The target was a nuclear transport factor 2 family protein from Micrococcaceae.

Target sequence: MSSPAALTASRITKEHHTLTQTTSPDQAVIQELEDKRYAAVLNQDYDTFEDLCHADLVYGHTGGNRDSLETYLSKLRSGALRYHRIDHPVENIVLVGDAALVTGQMSADLTINGSNKTLNNSALAVWTKDAGEWKFVAYQPTPQGLSA

Starting minibinder sequence: QLSEEELMKLFSPEEYKELGKRANEIIDAVKAGKASPEMAKEAYSNPVLMHVILTGSNFESPEERRAVLKFIEEEGKQ

Folding the sequences together gives this model.
């Protein structure tokens, strides 16, 4: 039941909005690609991660700095950045021309340069269609406060 | 000034990991108010180490990053 709930009993005031939120074929592809990029990083399959990326990737960090693809890959391949757990629920996927804008949450346990950290961020990820293939082209997190 | 590609060719993944540990030590010392001028000079005079600091993944905010970089620049350019 990937989107049937969007088509069901909430029909009065929300039915039109619910229908516009159902998963399209391209949204399902983007969800699968999000799962794949995170799994690649988690499993240290950095060749797969690189293949999913656009060469012009801009990868943002909570400090406001942004990595090129080459810099981010160097952190991953060297072990300077190592993920141990990633939860990445998607809240929305918006298709705008050849771009897909993914908003959601990202929490992770990771090691950064020998120090263990936990991330709890909202996140924007952007995919762009390049030569008929979707490529991961931008990421920007925003830290979330403690729930307590 | 070397490009990022040229800088990345200067060291192995193992060397990058060690530079990342040193960068983290310097960043943490600055954040704690315990960094020496010698640490700042080390970072300021080493473009590869400075690149690793500039691209650090462990800053919690832009203000924190700017404060660390300001300290290194001001204390390091002696």
């Amino acid at each position: 039941m990937s989107s049937p709930a969007a088509l069901t009993a909430s029909r009065i005031t929300k039915e039109h909005h619910t229908l516009t939120q159902t998963t399209s074929p391209d949204q399902a592809v983007i969800q699968e690609l999000e799962d794949k990029r995170y799994a690649a990083v988690l499993n240290q399959d950095y060749d797969t991660f690189e293949d999913l990326c656009h060469a012009d990737l801009v990868y943002g960090h909570t400090g406001g700095n942004r990595d090129s693809l080459e810099t981010y890959l160097s952190k991953l391949r060297s072990g300077a950045l190592r993920y141990h757990r990633i939860d990445h629920p998607v809240e929305n996927i918006v298709l705008v021309g050849d771009a897909a804008l993914v908003t959601g949450q990202m929490s992770a346990d990771l090691t950064i340069n020998g120090s263990n950290k936990t991330l709890n961020n909202s996140a924007l990820a952007v995919w762009t269609k390049d030569a008929g293939e979707w490529k991961f082209v931008a990421y920007q997190p925003t830290p979330q406060g403690l729930s307590a | 000034q070397l490009s990022e590609e040229e800088l990345m060719k200067l060291f192995s993944p193992e060397e990058y990991k060690e530079l990342g540990k040193r960068a983290n030590e310097i960043i943490d010392a600055v954040k704690a108010g315990k960094a020496s001028p010698e640490m700042a000079k080390e970072a300021y005079s080493n473009p590869v180490l400075m690149h690793v600091i500039l691209t650090g993944s462990n800053f919690e905010s832009p203000e924190e990053r700017r404060a660390v970089l300001k300290f290194i620049e001001e204390e390091g350019k002696q």

All structures and effects on binding described here were computed, and none was measured.

The first step put methionine in place of the binder's Asn58 and leucine in place of Pro62. With these mutations, the target was predicted to be engaged less well than by the starting design, which remained the reference. Asn58, in a binder loop, had rested against target Ile112 and formed a backbone hydrogen bond with Lys117, while Pro62 had lain against target Gly63. The variant could not be placed reliably, and neither mutation could be singled out.

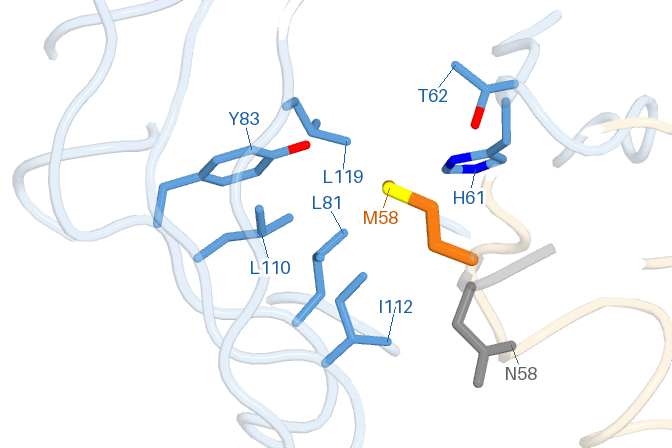
Methionine in place of Asn58 near target His61, Leu81 and Ile112, with the old side chain gray, the new one orange and target residues blue. The close-ups each come from a single predicted structure, whose polar contacts are dashed; the discussion ignores those that don't recur across predictions.

Histidine in place of Leu54, together with glycine in place of Asn58, left the predicted hold on the target tighter, and the pair entered the reference. His54, in the fourth helix, made no lasting contact, and Gly58 only grazed target Ile112. Any benefit was probably indirect: binder Lys21 and Asn24 gained hydrogen bonds to the backbone of target Asn113 and Ile112, respectively. Glycine's flexibility may have helped the loop settle.

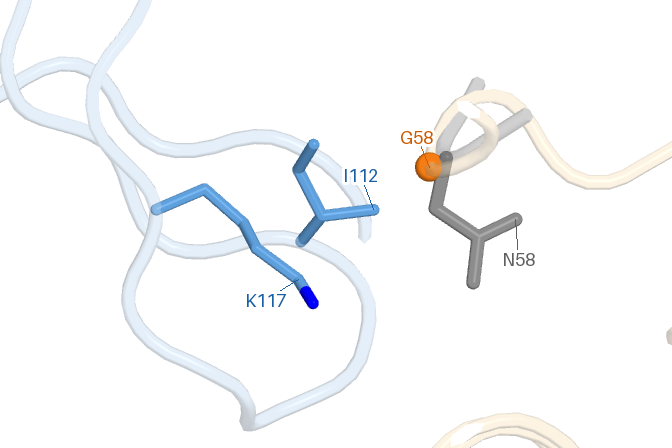
Glycine in place of Asn58, with target Ile112 and Lys117.

Once arginine stood in place of Gly20, predicted affinity was far lower, and the mutation was set aside. Gly20, in the binder's second helix, had only brushed target Asn113. No dependable complex emerged for the variant, so contacts could not show why this sequence failed to accommodate the long, positive side chain.

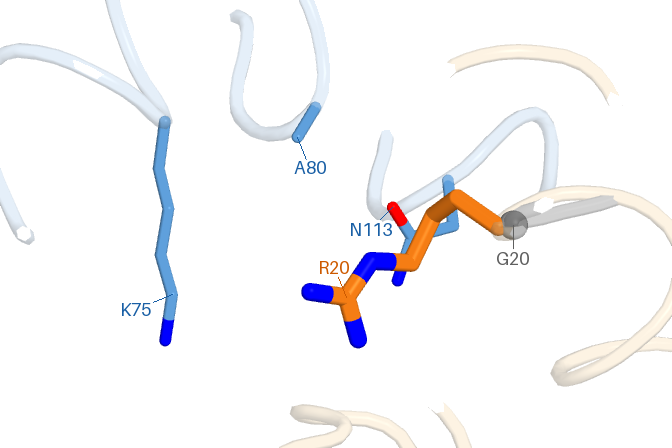
Arginine in place of Gly20, overlaid on the earlier pose near target Lys75, Ala80 and Asn113.

Engineered into the reference, glutamate in place of Gly20 and tyrosine in place of Glu75 greatly loosened predicted binding. Neither was kept. Binder Glu75, in the last helix, had had no stable contact with the target, which made position 20 the likelier cause, but the mutations were not separated and the binding geometry was uncertain.

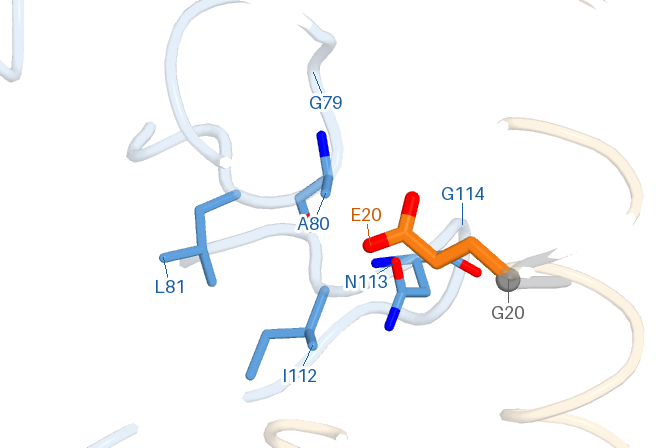
Glutamate in place of Gly20, overlaid on the earlier pose near target Ala80, Ile112 and Asn113.

With serine in place of Glu5 and glutamate in place of Arg65, modelled engagement was far worse, and the reference stood. Binder Glu5 had pressed against the similarly charged target Glu70, and binder Arg65 had lightly touched target Gly63 and Asn65. Serine should have relieved the repulsion, but any such gain may have been outweighed by lost packing or the charge reversal at 65. The variant had no well-defined placement.

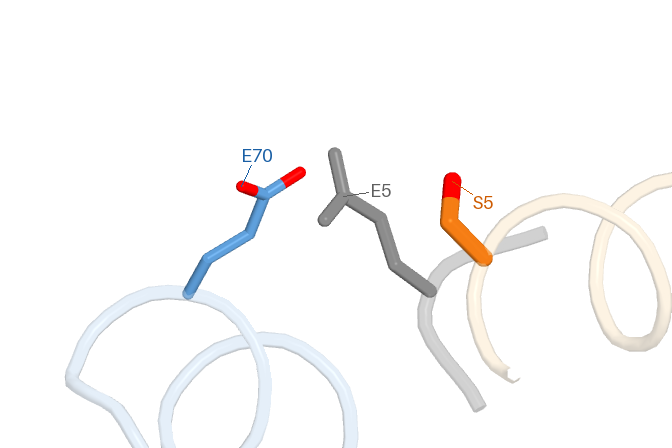
Serine in place of Glu5, overlaid on the earlier pose beside target Glu70.

Leucine in place of Phe59 and aspartate in place of Glu60 left the computed hold far looser and were discarded. The backbone of binder Phe59 had hydrogen-bonded to target Thr62 and Gly63, whereas Glu60 had only skimmed Thr62 and Pro143. Although both mutations were chemically conservative, no reliable arrangement was found, suggesting that this loop depended on its side chains for its shape.

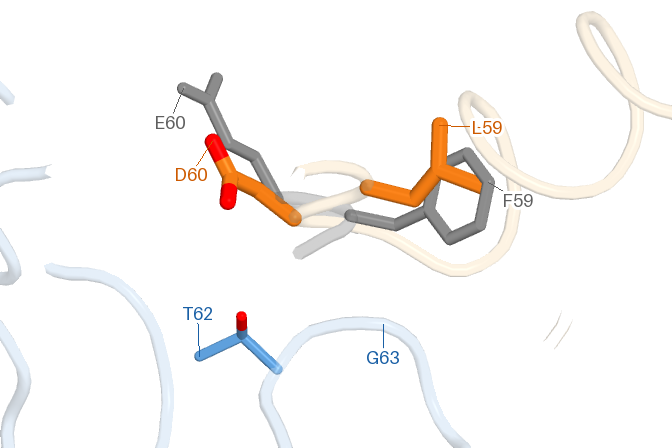
Leucine in place of Phe59 and aspartate in place of Glu60, overlaid on the earlier pose near target Thr62 and Gly63.

When histidine was put in place of Asn24 and methionine in place of Glu60, expected affinity fell sharply, and the reference was unchanged. Binder Asn24 had hydrogen-bonded to the backbone of target Ile112 and Asn113 and leaned on Ser115. A bulkier ring might not reproduce the geometry of that small amide, but the complex was too uncertain to tell, and the loss of Glu60 could also have been responsible.

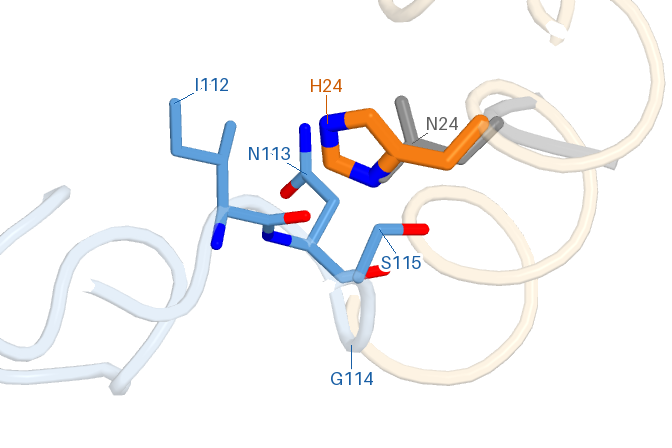
Histidine in place of Asn24, overlaid on the earlier pose near target Ile112, Asn113 and Ser115.

The next step, lysine in place of Glu5 and aspartate in place of Gly56, tightened predicted binding, and both mutations were carried forward. Lys5 removed the like-charge pairing with target Glu70 and formed a backbone hydrogen bond with it. Where Gly56 had scarcely reached target Asn65, Asp56 made a backbone hydrogen bond to that residue and also hydrogen-bonded to Asn113. Either mutation could have offset the loss of a salt bridge between binder Asp28 and target Lys117.

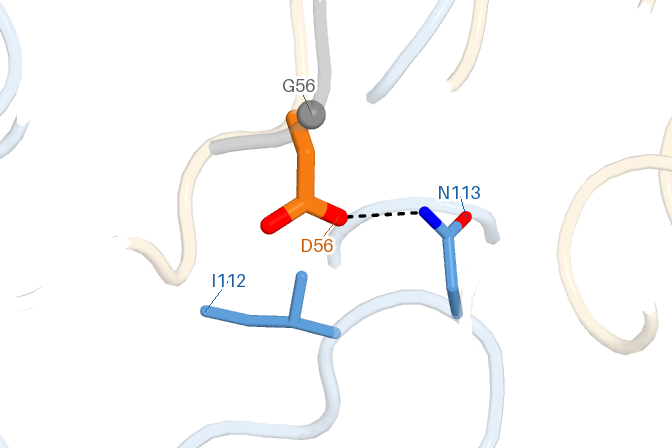
Aspartate in place of Gly56, with target Ile112 and Asn113.

With leucine back in place of His54 and glycine back in place of Asp56, the target was predicted to be engaged less well, so the reference kept both residues. Either side chain at 54 made only marginal contact with target Asn65. Gly56 retained the backbone bond to Asn65 but lost the bond to Asn113, which pointed to the aspartate side chain as useful without isolating its effect.

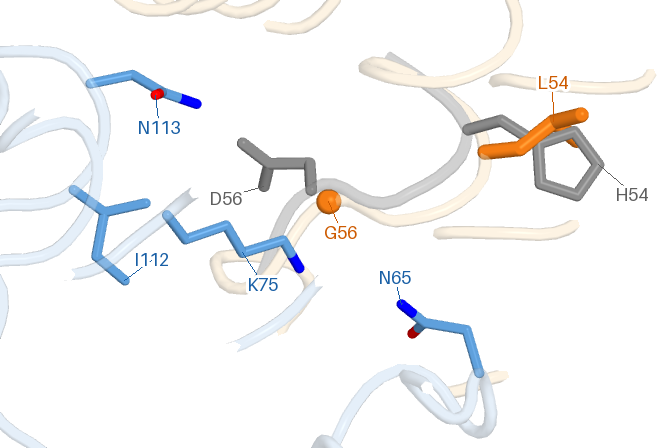
Glycine in place of Asp56 and leucine in place of His54, with target Asn65, Lys75 and Asn113.

Leucine in place of Lys17 and asparagine in place of Ser61 made the modelled hold tighter, giving a new reference. Lys17, in the second helix, had hardly reached target Ser78, whereas Leu17 settled against Ala80, a suitable nonpolar partner. Binder Met8 and Tyr16 also gained packing on target Glu70 and Ser74, respectively. Asn61 remained as peripheral as the serine had been, making leucine the more plausible contributor.

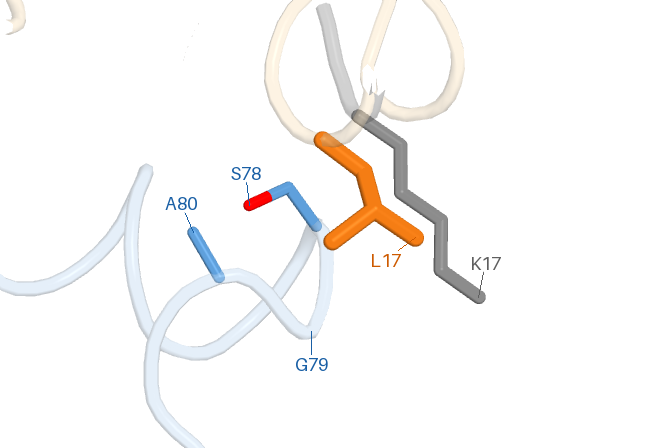
Leucine in place of Lys17, with target Ser78, Gly79 and Ala80.

Once glutamate stood in place of Pro13 and proline in place of Asp56, predicted affinity was much lower, and both were dropped. Binder Pro13 had rested on target Ser78, and Asp56 had bonded to target Asn65 and Asn113. Proline lacks both a polar side chain and a backbone amide hydrogen, so it probably suited position 56 poorly, although no trustworthy structure was available to apportion the loss.

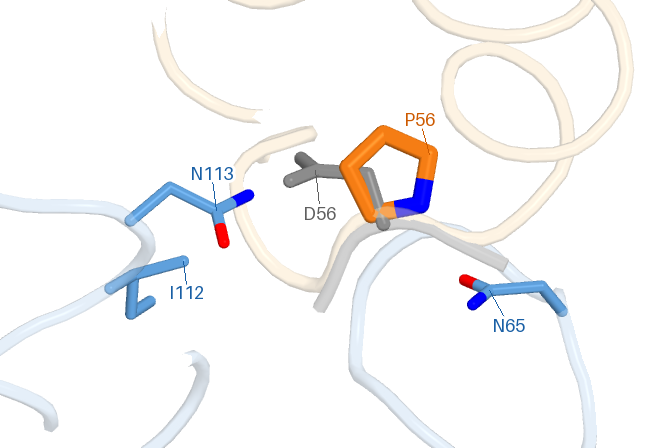
Proline in place of Asp56, with target Asn65, Ile112 and Asn113.

Introduced into the current reference, arginine in place of Gly20 tightened predicted binding and was retained. Where glycine had offered almost no contact, Arg20 lay against target Lys75 and Ala80, and this packing apparently outweighed the nearby positive charge of Lys75. The same mutation had been strongly unfavorable before Lys5, Leu17, Asp56 and Asn61 were present. Its value therefore depended on the surrounding binder sequence, perhaps through Leu17, one helical turn away.

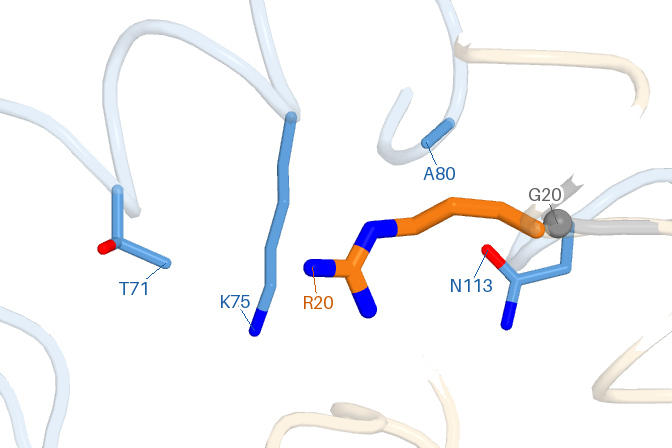
Arginine in place of Gly20, with target Thr71, Lys75, Ala80 and Asn113.

With aspartate in place of Ser57, computed engagement was worse, and serine was kept. Binder Ser57 had hydrogen-bonded to target His61 and Lys75 while nestling against His61 and Leu81. Asp57 gained a salt bridge to Lys75 and a hydrogen bond to Asn65, but lost the bond to His61 and approached the negative target Asp67. Repulsion and the cost of burying a charge beside Leu81 and Ile112 may have exceeded the gains.

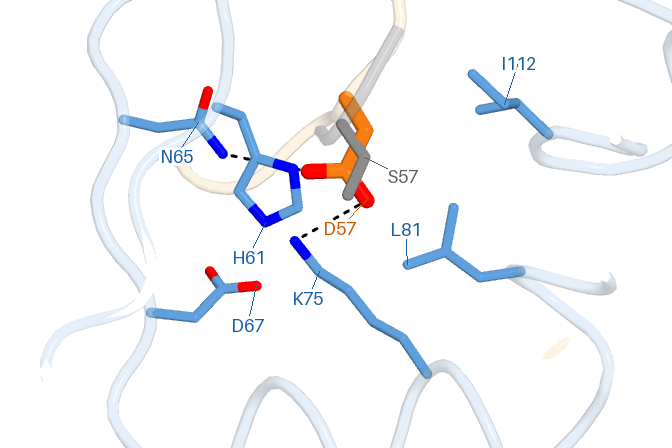
Aspartate in place of Ser57, with target His61, Asn65, Asp67, Lys75 and Leu81.

Threonine in place of Glu60 left the predicted hold far looser and was rejected. Both side chains made only glancing contact with target Thr62 and Pro143, so the local contacts did not explain the result. Farther away, binder Glu4 lost its packing on target Glu70, as did Tyr16 on Ser78. Glu60 may have supported the conformation of the binder's loop.

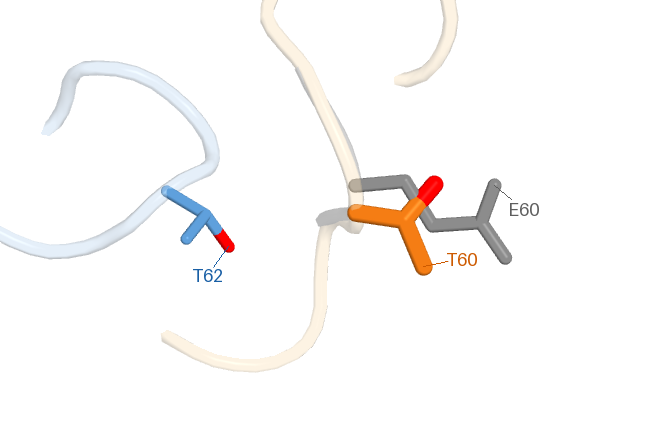
Threonine in place of Glu60, beside target Thr62.

When tryptophan was put in place of Arg20 and leucine in place of Phe59, expected affinity was far lower, and the reference was retained. Trp20 still covered target Lys75 and Ala80 and also reached Thr71. Leu59, however, lost the backbone bonds to target Thr62 and Gly63, and the packing of the binder's first helix shifted. The detachment at 59 offered the clearer explanation, though tryptophan was not assessed alone.

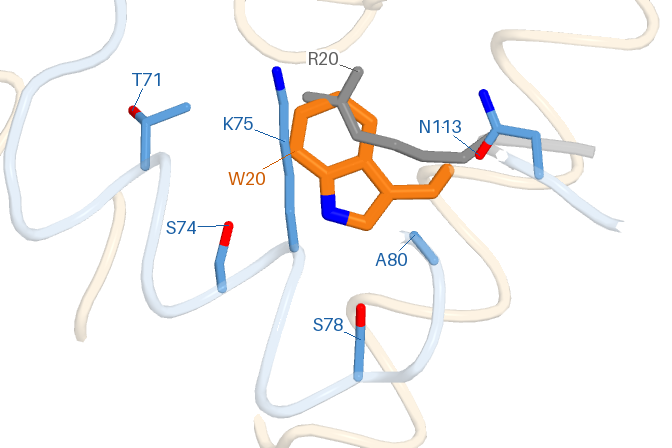
Tryptophan in place of Arg20, with target Thr71, Lys75 and Ala80.

Built into the reference, leucine in place of Gly58 greatly weakened predicted binding and was not adopted. Leu58 packed against target Ile112, which glycine had only grazed, so the added nonpolar contact did not account for the outcome. Along with the earlier methionine variant, this suggested that the loop needed a flexible backbone or little bulk here.

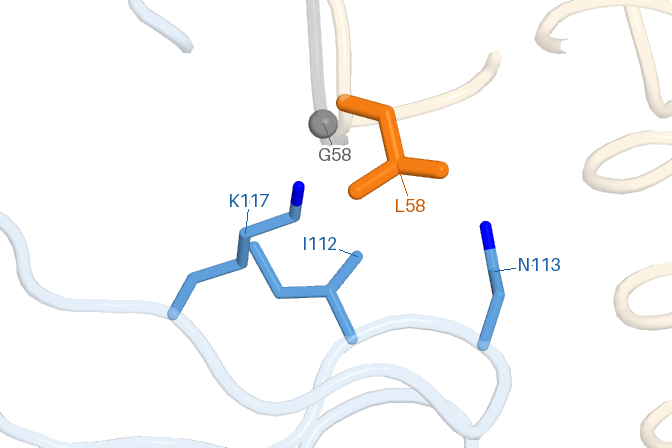
Leucine in place of Gly58, with target Ile112, Asn113 and Lys117.

With lysine in place of Arg20 and methionine in place of Ser57, modelled engagement was far worse, and neither mutation was kept. Lysine preserved the charge beside target Lys75 but lacked arginine's flat end group, while methionine could not supply serine's hydrogen bonds to target His61 and Lys75. The variant could not be positioned with confidence, leaving both explanations tentative.

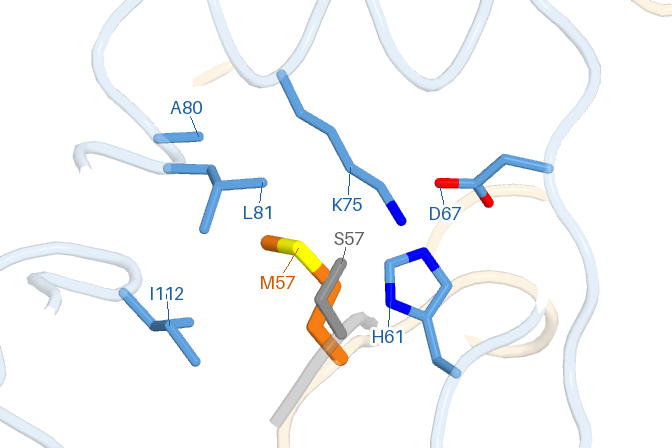
Methionine in place of Ser57, with target His61, Asp67, Lys75 and Leu81.

The best design was the reference established by the second introduction of Arg20. It differed from the start at Lys5, Leu17, Arg20, His54, Asp56, Gly58 and Asn61, and was predicted to bind far better, through a confidently modelled interface.

Final sequence: QLSEKELMKLFSPEEYLELRKRANEIIDAVKAGKASPEMAKEAYSNPVLMHVIHTDSGFENPEERRAVLKFIEEEGKQ

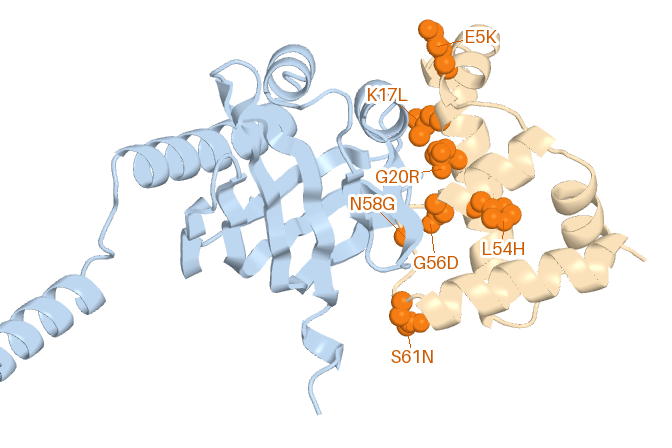
The final complex, with the target pale blue, the binder pale orange and side chains that differ from the start shown as orange spheres.

Overall, the predictions favored a binder that combined helical packing with a hydrogen-bonded loop. Binder Glu4, Met8, Pro13 and Tyr16 covered the target helix from Glu70 to Ser78, and Lys21 and Asn24 met target Asn113. The preferred designs had lysine at 5 beside target Glu70, nonpolar leucine at 17 against Ala80, and arginine at 20 across Lys75 and Ala80, the last only once the other mutations were present.

In the binder's loop, the predictions favored a hydrogen-bond acceptor at 56 for target Asn113, a small neutral hydroxyl at 57 for His61 and Lys75, glycine at 58, and Phe59 with its backbone bonded to Thr62 and Gly63. They argued against a negative charge at 57, bulky nonpolar residues at 58 and replacement of Glu60, and, less conclusively, against proline at 56 or leucine at 59. Extra contacts in this loop did not by themselves improve predicted binding.